The target is an N-acetyltransferase from Flavobacteriales.

Target sequence: MKLVEAVDPVTKNDWMRLPWSIYRNDPNWIPHLKQDVEKVFDPEKNKLLKEGKAIRWVLYDDAGKTIGRIAAFINPKTANTEKQPTGGVGFFECINDQAAANLLFDAGRDWLKAQGMEAMDGPVNLGDRNMFWGLLIRNFTDAPIYGTNYNPEYYVALFEGYGFQVWFNQLFFA

Starting binder: MKFMIYRLKNKKPFDEEEIEKLAKEFIRALAKASGDDEDIEELLEKKDFHYYAFIHYRLLPPLN

Backbone model:
């Protein structure tokens, strides 16, 4: 397995397109608009990038197939509001393989640690707390609320297998 | 469309029975506050409400 920072057009496209592979047989998946995802990482559209930081990685298997992605973030407005400096990871997508997930989480962890972060939240984004946050754990078959995350059920085991602990649960009533 | 967001203080792994109980308690509190609590127990028994649940994780120090 080879982890690559997504900085060139090919790796950025592989990063963006991975969900179409992960969810290819999932009739309940509805893709987020490409532009909604891209603007999180665009300094001209996301003002938090003026003082904040974001990075993306894509993971390939030995055959060169895209099998995972992750982003990591430091939000300058919130990173130092807790007991320990806290960054985050998000836009996580992965095949059901703990070793693959661990490489993705290691990338986020090492990048955050190198910048003085002492804790790592996920899933998060660099933006509004109600968009692209959290792992879905109930109502996989109902129509999604715009901007909320969707994920396979096995992502819970991937996060907890790495050592993440539940920080809080969140309910959305529609 | 509007939705309401409720953050649970529970830091435990997801337990569907416990989460559903807390969701019902939240709906009861909203109904009482709005004055619409007369038929709320019938509504809760029929499960005429929908909610989505999300887990928010933290990896605590040290990040070593």
């Amino acid at each position: 397995m080879k982890l690559v920072e997504a900085v060139d057009p090919v790796t950025k496209n592989d990063w963006m397109r991975l969900p179409w592979s992960i969810y290819r047989n999932d009739p309940n998946w509805i893709p987020h608009l490409k532009q909604d995802v891209e603007k999180v990482f665009d300094p001209e559209k996301n003002k938090l990038l003026k003082e904040g930081k974001a990075i993306r990685w894509v993971l390939y298997d030995d055959a060169g197939k895209t099998i995972g992605r992750i982003a990591a973030f430091i939000n300058p407005k919130t990173a130092n509001t807790e007991k320990q400096p806290t960054g985050g990871v998000g836009f996580f997508e992965c095949i059901n393989d703990q070793a693959a997930a661990n490489l993705l989480f290691d990338a986020g962890r090492d990048w955050l640690k190198a910048q003085g972060m002492e804790a790592m939240d996920g899933p998060v984004n660099l933006g509004d707390r109600n968009m692209f946050w959290g792992l879905l754990i109930r109502n996989f078959t109902d129509a999604p609320i715009y901007g909320t995350n969707y994920n396979p059920e096995y992502y819970v085991a991937l996060f907890e297998g790495y050592g993440f602990q539940v920080w809080f649960n969140q309910l959305f009533f529609a | 469309m509007k939705f309401m967001i409720y953050r649970l203080k529970n830091k435990k792994p997801f337990d569907e029975e416990e989460i559903e109980k807390l969701a019902k308690e939240f709906i009861r509190a909203l109904a009482k506050a709005s004055g619409d609590d007369e038929d709320i127990e019938e509504l809760l028994e029929k499960k005429d409400f929908h909610y989505y649940a999300f887990i928010h994780y933290r990896l605590l120090p040290p990040l070593n």

All structures and binding changes here come from computation on predicted interfaces, not from measurement.

Is the interaction likely to be reinforced by changing the binder's phenylalanine 3 to tryptophan?

Result: No, it is predicted to stay about as it is. The edit enlarges an aromatic ring in a loop near the binder's N-terminus. Neither version can be placed reliably on the target, so there are no contacts to compare. The starting design remains the incumbent, the best so far.

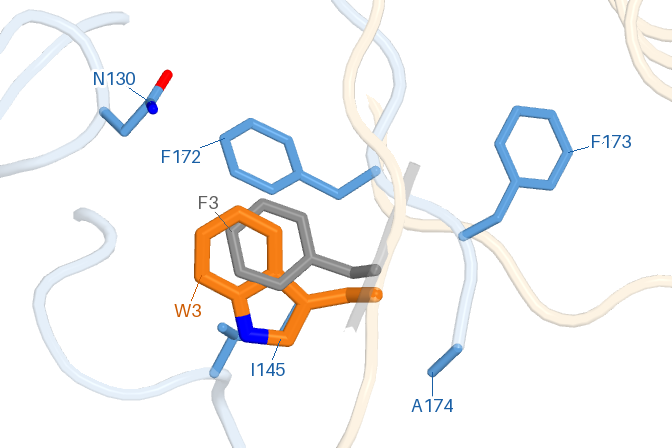
Phenylalanine 3 to tryptophan, with the old side chain gray, the new one orange, and target residues including Asn130, Phe172 and Ala174 blue. The close-ups each come from a single predicted structure, whose polar contacts are dashed; the text counts only contacts that most of the models share.

Is the design with methionine 4 to phenylalanine, arginine 7 to lysine and tyrosine 51 to histidine a stronger binder than the incumbent?

Result: No, it is predicted to be equivalent. In the binder's first strand, Phe4 makes a backbone hydrogen bond with target Phe173, and Lys7 grazes target Gln170. In its second strand, His51 rests against target Arg138 and Phe173. These contacts bring no evident advantage, and the edits are dropped.

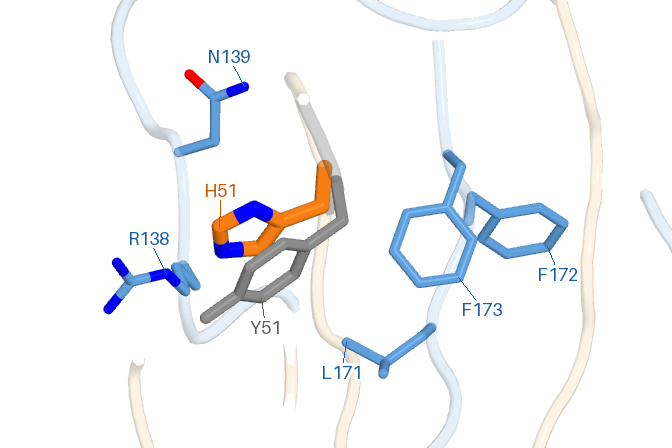
Tyrosine 51 to histidine, beside target Arg138, Asn139 and Phe173.

What should we expect from glutamate 16 to tryptophan, phenylalanine 54 to threonine, arginine 58 to tryptophan and leucine 63 to tryptophan?

Result: Predicted binding is comparable to the incumbent's. Large rings arrive in the binder's first helix, second strand and tail, while position 54 loses one. The design still has no dependable placement, and nothing carries forward.

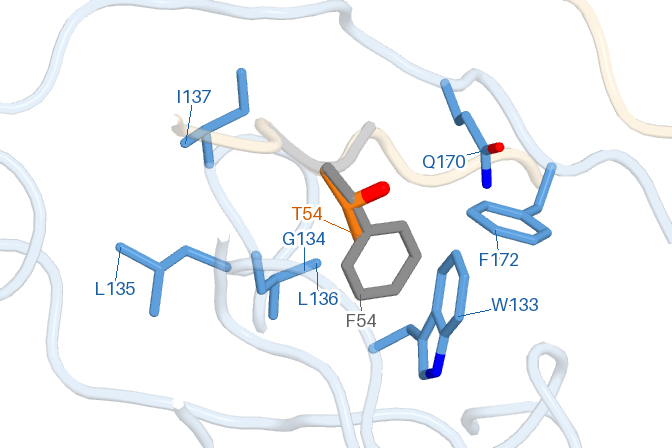
Phenylalanine 54 to threonine, near target Trp133, Leu135, Leu136 and Phe172.

Do methionine 4 to tyrosine, isoleucine 5 to serine and asparagine 64 to glutamate make a better binder?

Result: No, modelled binding is about the same. Adding hydroxyls to the first strand and an acidic side chain at the C-terminus leaves the binding mode unresolved, so the starting design stays.

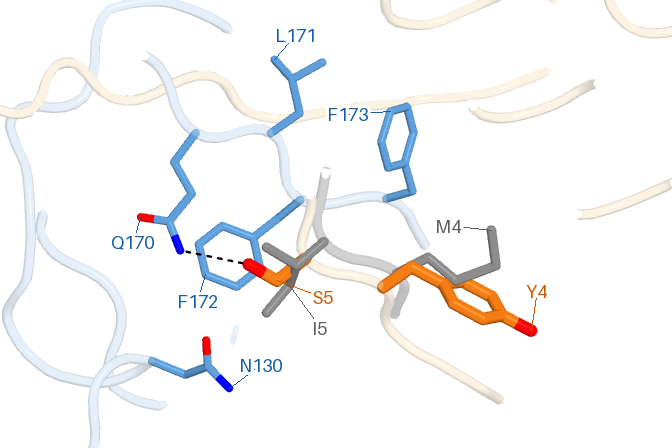
Methionine 4 to tyrosine and isoleucine 5 to serine, with target Asn130 and Gln170 through Phe173.

Are phenylalanine 3 to tyrosine and tyrosine 52 to lysine likely to reinforce the interaction?

Result: Yes, it is predicted to be reinforced, and this design becomes the incumbent. The binder now has a defined place on the target. Its Tyr3 lies against target Phe172 and Ala174. In the second strand, Lys52 pairs its backbone with target Phe172, runs along Leu136, Pro144 and Ile145, and hydrogen bonds to the backbones of Asn139 and Asp142.

Lysine plausibly suits this spot because it offers a greasy stem and a polar tip, though the gain belongs to the pair of edits.

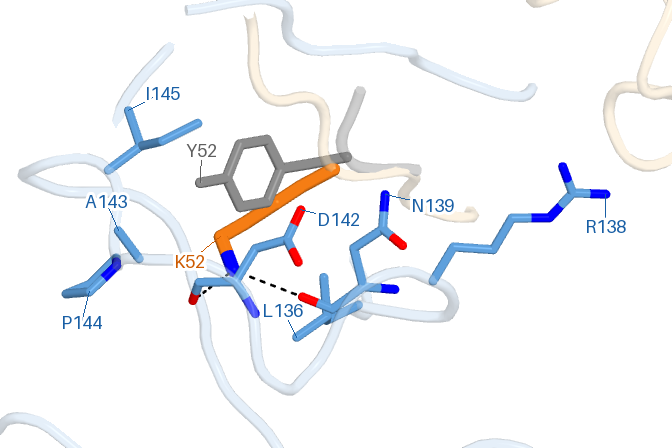
Tyrosine 52 to lysine, among target Leu136, Asn139, Asp142, Pro144 and Ile145.

Is the lysine 2 to phenylalanine design a stronger binder than the incumbent?

Result: Yes, it is predicted to be stronger, and the edit is kept. Both the charged lysine and the aromatic ring at this loop position only brush target Phe173 and Ala174, so the contacts do not explain the gain.

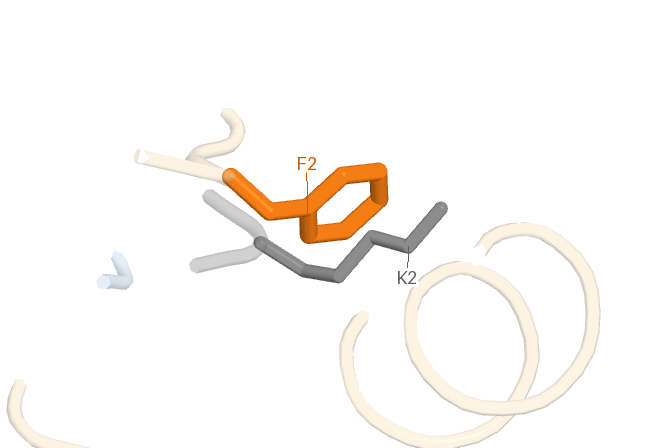
Lysine 2 to phenylalanine, with no target residue close enough to draw.

How should binding respond to tyrosine 6 to tryptophan and alanine 53 to proline?

Result: It is predicted to be severely impaired, so the incumbent stays. Binder position 6 keeps its backbone bond with target Leu171, but its packing shifts from Phe173 to Leu171. Nearby, binder Arg7 loses target Gln170, and binder Lys9 loses target Trp167.

Pro53 retains the alanine's contacts with target Ile137 and Arg138. Proline lacks a backbone NH and often strains a strand, however, so either edit could be responsible.

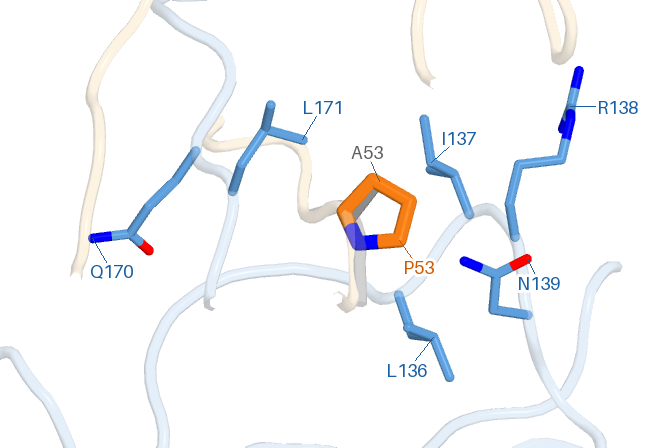
Alanine 53 to proline, beside target Ile137, Arg138 and Leu171.

Does histidine 56 to asparagine make this a better binder?

Result: No, computed binding is essentially unchanged, and the histidine stays. In the second strand, His56 hydrogen bonds to target Asp121 and Trp133 and packs against both, plus Phe168. The smaller asparagine bonds to the backbone of target Gly122 instead, while still touching Trp133 and pairing with the backbones of Trp167 and Phe168. One polar arrangement seems to substitute for another.

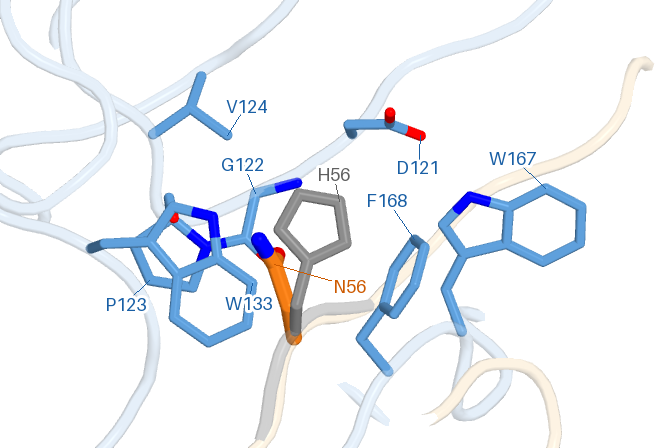
Histidine 56 to asparagine, among target Asp121, Gly122, Trp133 and Phe168.

Is the interaction likely to be reinforced by asparagine 10 to threonine and histidine 56 to phenylalanine?

Result: No, it is predicted to be badly undermined, and both edits are discarded. The incumbent's loop residue Asn10 makes a backbone hydrogen bond to target Asn169, and its His56 bonds to target Asp121 and Trp133. The new design cannot be positioned reliably. A phenyl ring cannot supply histidine's hydrogen bonds, which may be the problem, although the branched threonine could also disturb the loop.

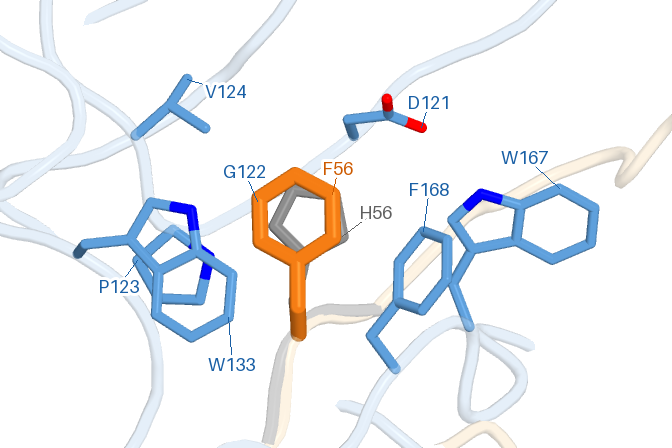
Histidine 56 to phenylalanine, near target Asp121, Trp133 and Phe168.

Is a design with tyrosine 3 to leucine, isoleucine 5 to methionine and arginine 58 to threonine stronger than the incumbent?

Result: No, it is predicted to be far weaker and is set aside. In the incumbent, Tyr3 and Ile5 both touch target Asn130 and Phe172, while Arg58 reaches from the second strand to form salt bridges with target Glu82 and Asp121. After the edits, no trustworthy arrangement remains. Short, neutral threonine cannot replace those bridges, a plausible cause that is not tested alone.

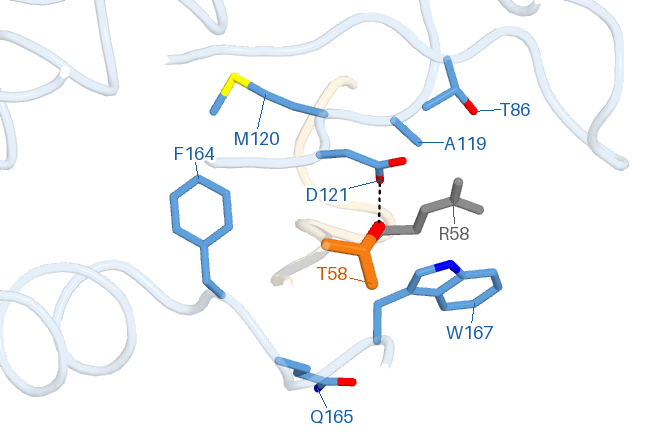
Arginine 58 to threonine, near target Ala119, Asp121, Gln165 and Trp167.

What is the expected outcome of phenylalanine 14 to lysine, isoleucine 19 to threonine, leucine 22 to valine and alanine 23 to tyrosine?

Result: Predicted binding is greatly impaired, and the incumbent stands. Its loop residue Phe14 and helix residue Ile19 cover target Leu171, while its Leu22 and Ala23 cover target Phe173. The edited binder has no clear seat on the target. Adding polarity and reshuffling side-chain sizes probably spoils this hydrophobic cover.

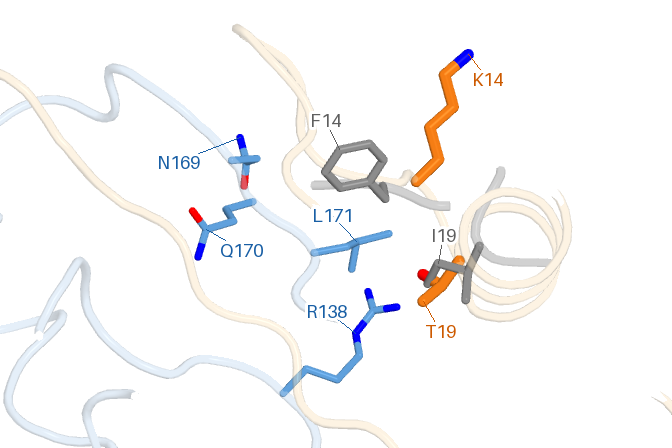
Phenylalanine 14 to lysine and isoleucine 19 to threonine, overlaid on the earlier design's pose near target Arg138, Asn169 and Leu171.

Do isoleucine 5 to tyrosine, arginine 7 to lysine, phenylalanine 14 to methionine and histidine 50 to asparagine improve the binder?

Result: No, they are predicted to make it much worse, and none is kept. Binder position 5 holds on to target Phe172 but loses Asn130 and Gln170. Lys7 touches target Phe168 and lacks the arginine's hydrogen bond to Gln170. Met14 gives up the ring's packing along target Asn169 through Leu171, and position 50 loses its backbone bond with target Ala174. The damage may be cumulative, since these losses fall mostly along one target strand.

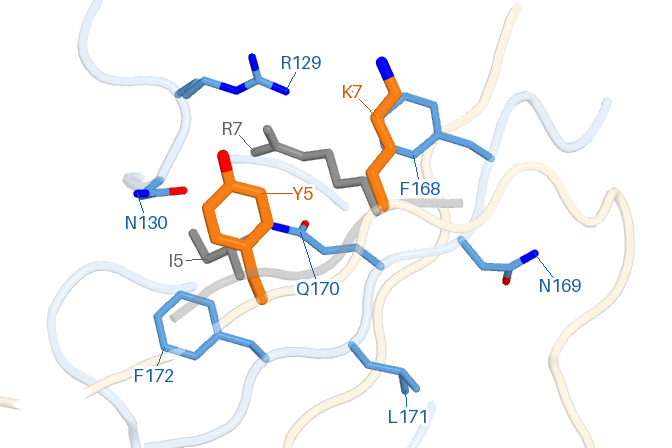
Isoleucine 5 to tyrosine and arginine 7 to lysine, beside target Arg129, Asn130, Phe168, Gln170 and Phe172.

Are isoleucine 5 to threonine, asparagine 10 to serine, histidine 50 to arginine and proline 61 to tyrosine likely to reinforce the interaction?

Result: Yes, the computed interaction is stronger, and all four edits join the incumbent. In the binder's tail, Pro61 scarcely reaches target Glu118. Tyr61 pairs with that residue's backbone and settles against a patch including target Arg109, Lys113, Met117 and Met120, whose long side chains can cradle a ring.

Binder Ser10 adds a backbone bond with target Trp167, and Arg50 adds contact with target Ala143, while Thr5 keeps only target Phe172. The tyrosine is a tempting explanation, but its share is not isolated.

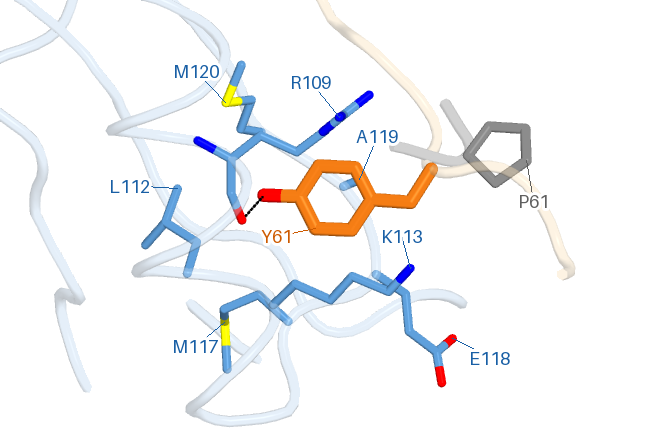
Proline 61 to tyrosine, among target Arg109, Lys113, Met117, Glu118 and Met120.

Is the design with leucine 8 to lysine, lysine 12 to glutamate and histidine 56 to asparagine a stronger binder?

Result: Yes, it is modelled as stronger and takes over as the incumbent. In the first strand, Lys8 adds packing against target Asn169 to an existing backbone bond. In the following loop, Glu12 preserves its own backbone bond to that residue. Asn56 trades hydrogen bonds with target Asp121 and Trp133 for bonds to the backbones of Gly122 and Pro123, and binder Arg7 regains a bond to target Gln170 lost in the previous design.

The asparagine made no clear difference alone, so the gain may come from its companions or the changed surroundings.

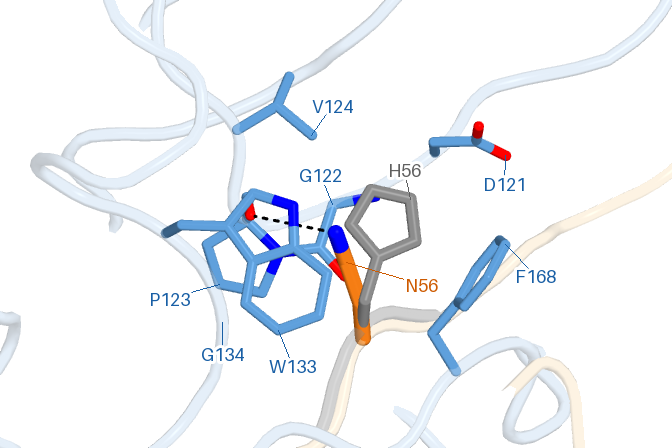
Histidine 56 to asparagine, beside target Asp121, Gly122, Pro123 and Trp133.

What should we expect from lysine 9 to leucine, phenylalanine 26 to aspartate and leucine 60 to isoleucine?

Result: Binding is predicted to be heavily impaired, and the edits are rejected. The binder's first strand appears to slip by two residues: the backbone of its Tyr6 now pairs with target Phe173, and that of its Lys8 with target Leu171. Position 9 moves from target Trp167 and Phe168 to Gln170.

In the helix, Asp26 puts a charge against target Phe173 and loses Ala174, while binder Ile60 rests on target Gln84. Both the slip and the misplaced charge could contribute.

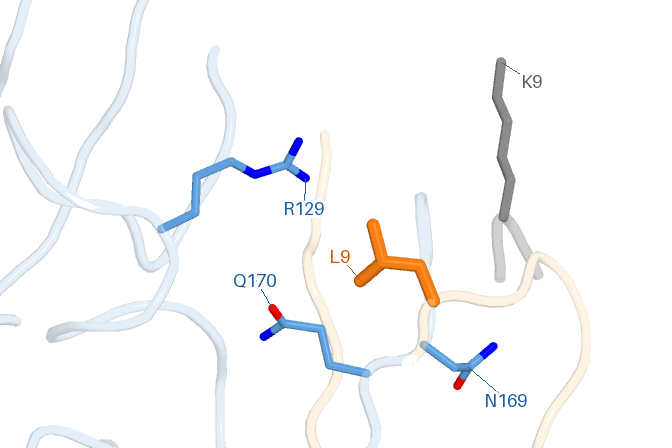
Lysine 9 to leucine, with the old binder overlaid on the new pose near target Arg129, Asn169 and Gln170.

Does isoleucine 55 to glutamine make a better binder?

Result: No, it is expected to bind about equally well, so isoleucine stays. Both second-strand residues pair with the backbone of target Leu135 and touch Ile137 and Val166. Glutamine adds a hydrogen bond to target Asn169, but binder Tyr57 loses one to target Glu160, and the changes may offset each other.

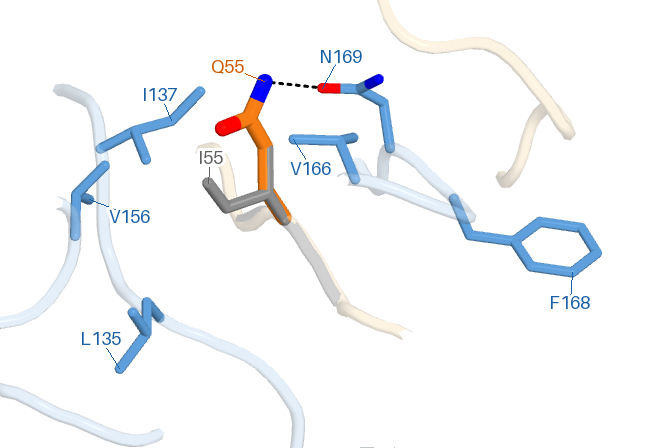
Isoleucine 55 to glutamine, near target Leu135, Ile137, Val166 and Asn169.

Is the interaction likely to be reinforced by leucine 22 to valine, arginine 50 to histidine and isoleucine 55 to methionine?

Result: No, it is predicted to be undermined, and the incumbent holds. Binder Val22 touches target Leu171 as well as Phe173, and Met55 keeps the isoleucine's partners. His50 shifts from target Ala143 to Ile145 and lacks the hydrogen bond that the incumbent's arginine makes to the backbone of Pro144. Elsewhere, binder Arg7 loses its bond to the backbone of target Arg129. These losses may matter, but no single edit can be blamed.

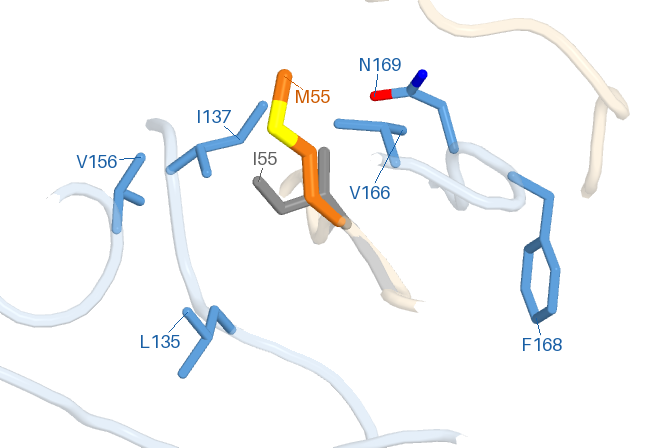
Isoleucine 55 to methionine, near target Leu135, Ile137 and Val166.

The best design overall is this incumbent, which differs from the start by carrying Phe2, Tyr3, Thr5, Lys8, Ser10, Glu12, Arg50, Lys52, Asn56 and Tyr61. It has a confidently modelled interface and is predicted to bind far better than the starting design.

Final binder: MFYMTYRKKSKEPFDEEEIEKLAKEFIRALAKASGDDEDIEELLEKKDFRYKAFINYRLLYPLN

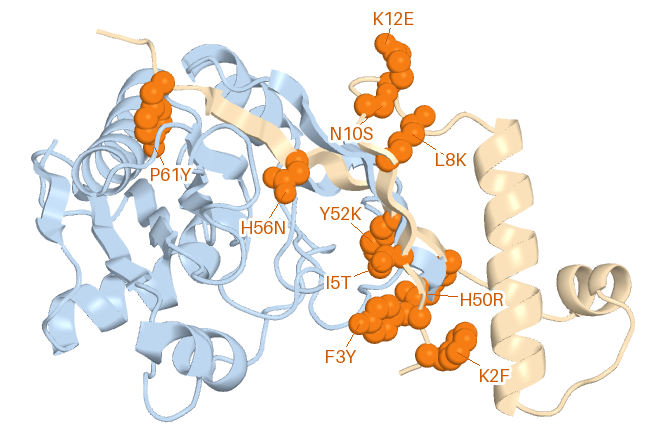
The whole final complex, with the target pale blue, the binder pale orange, and side chains that differ from the start as orange spheres.

So what does this target want? The predictions favor a binder whose two strands pair, backbone to backbone, with the target stretch from Gln165 to Ala174. They also favor a hydrophobic cover for target Leu171 and Phe173, supplied by binder Phe14, Ile19, Leu22, Ala23 and Phe26.

Along the second strand, the favored designs have lysine at 52 and arginine at 50 reaching the target backbone between Asn139 and Pro144. They keep a hydrogen-bonding side chain at 56 and arginine at 58, facing target Glu82 and Asp121. Tyrosines at 3 and 61 cover the two ends of the site, and phenylalanine at 2 helps for reasons the contacts leave open. Position 55 accepts either isoleucine or glutamine.

The warnings all come from combined edits, so they are less certain individually. The predictions disfavor designs that put proline in the second strand, remove the polar groups at 56 or the charge at 58, bring charges into the hydrophobic cover, or loosen or shift the first strand.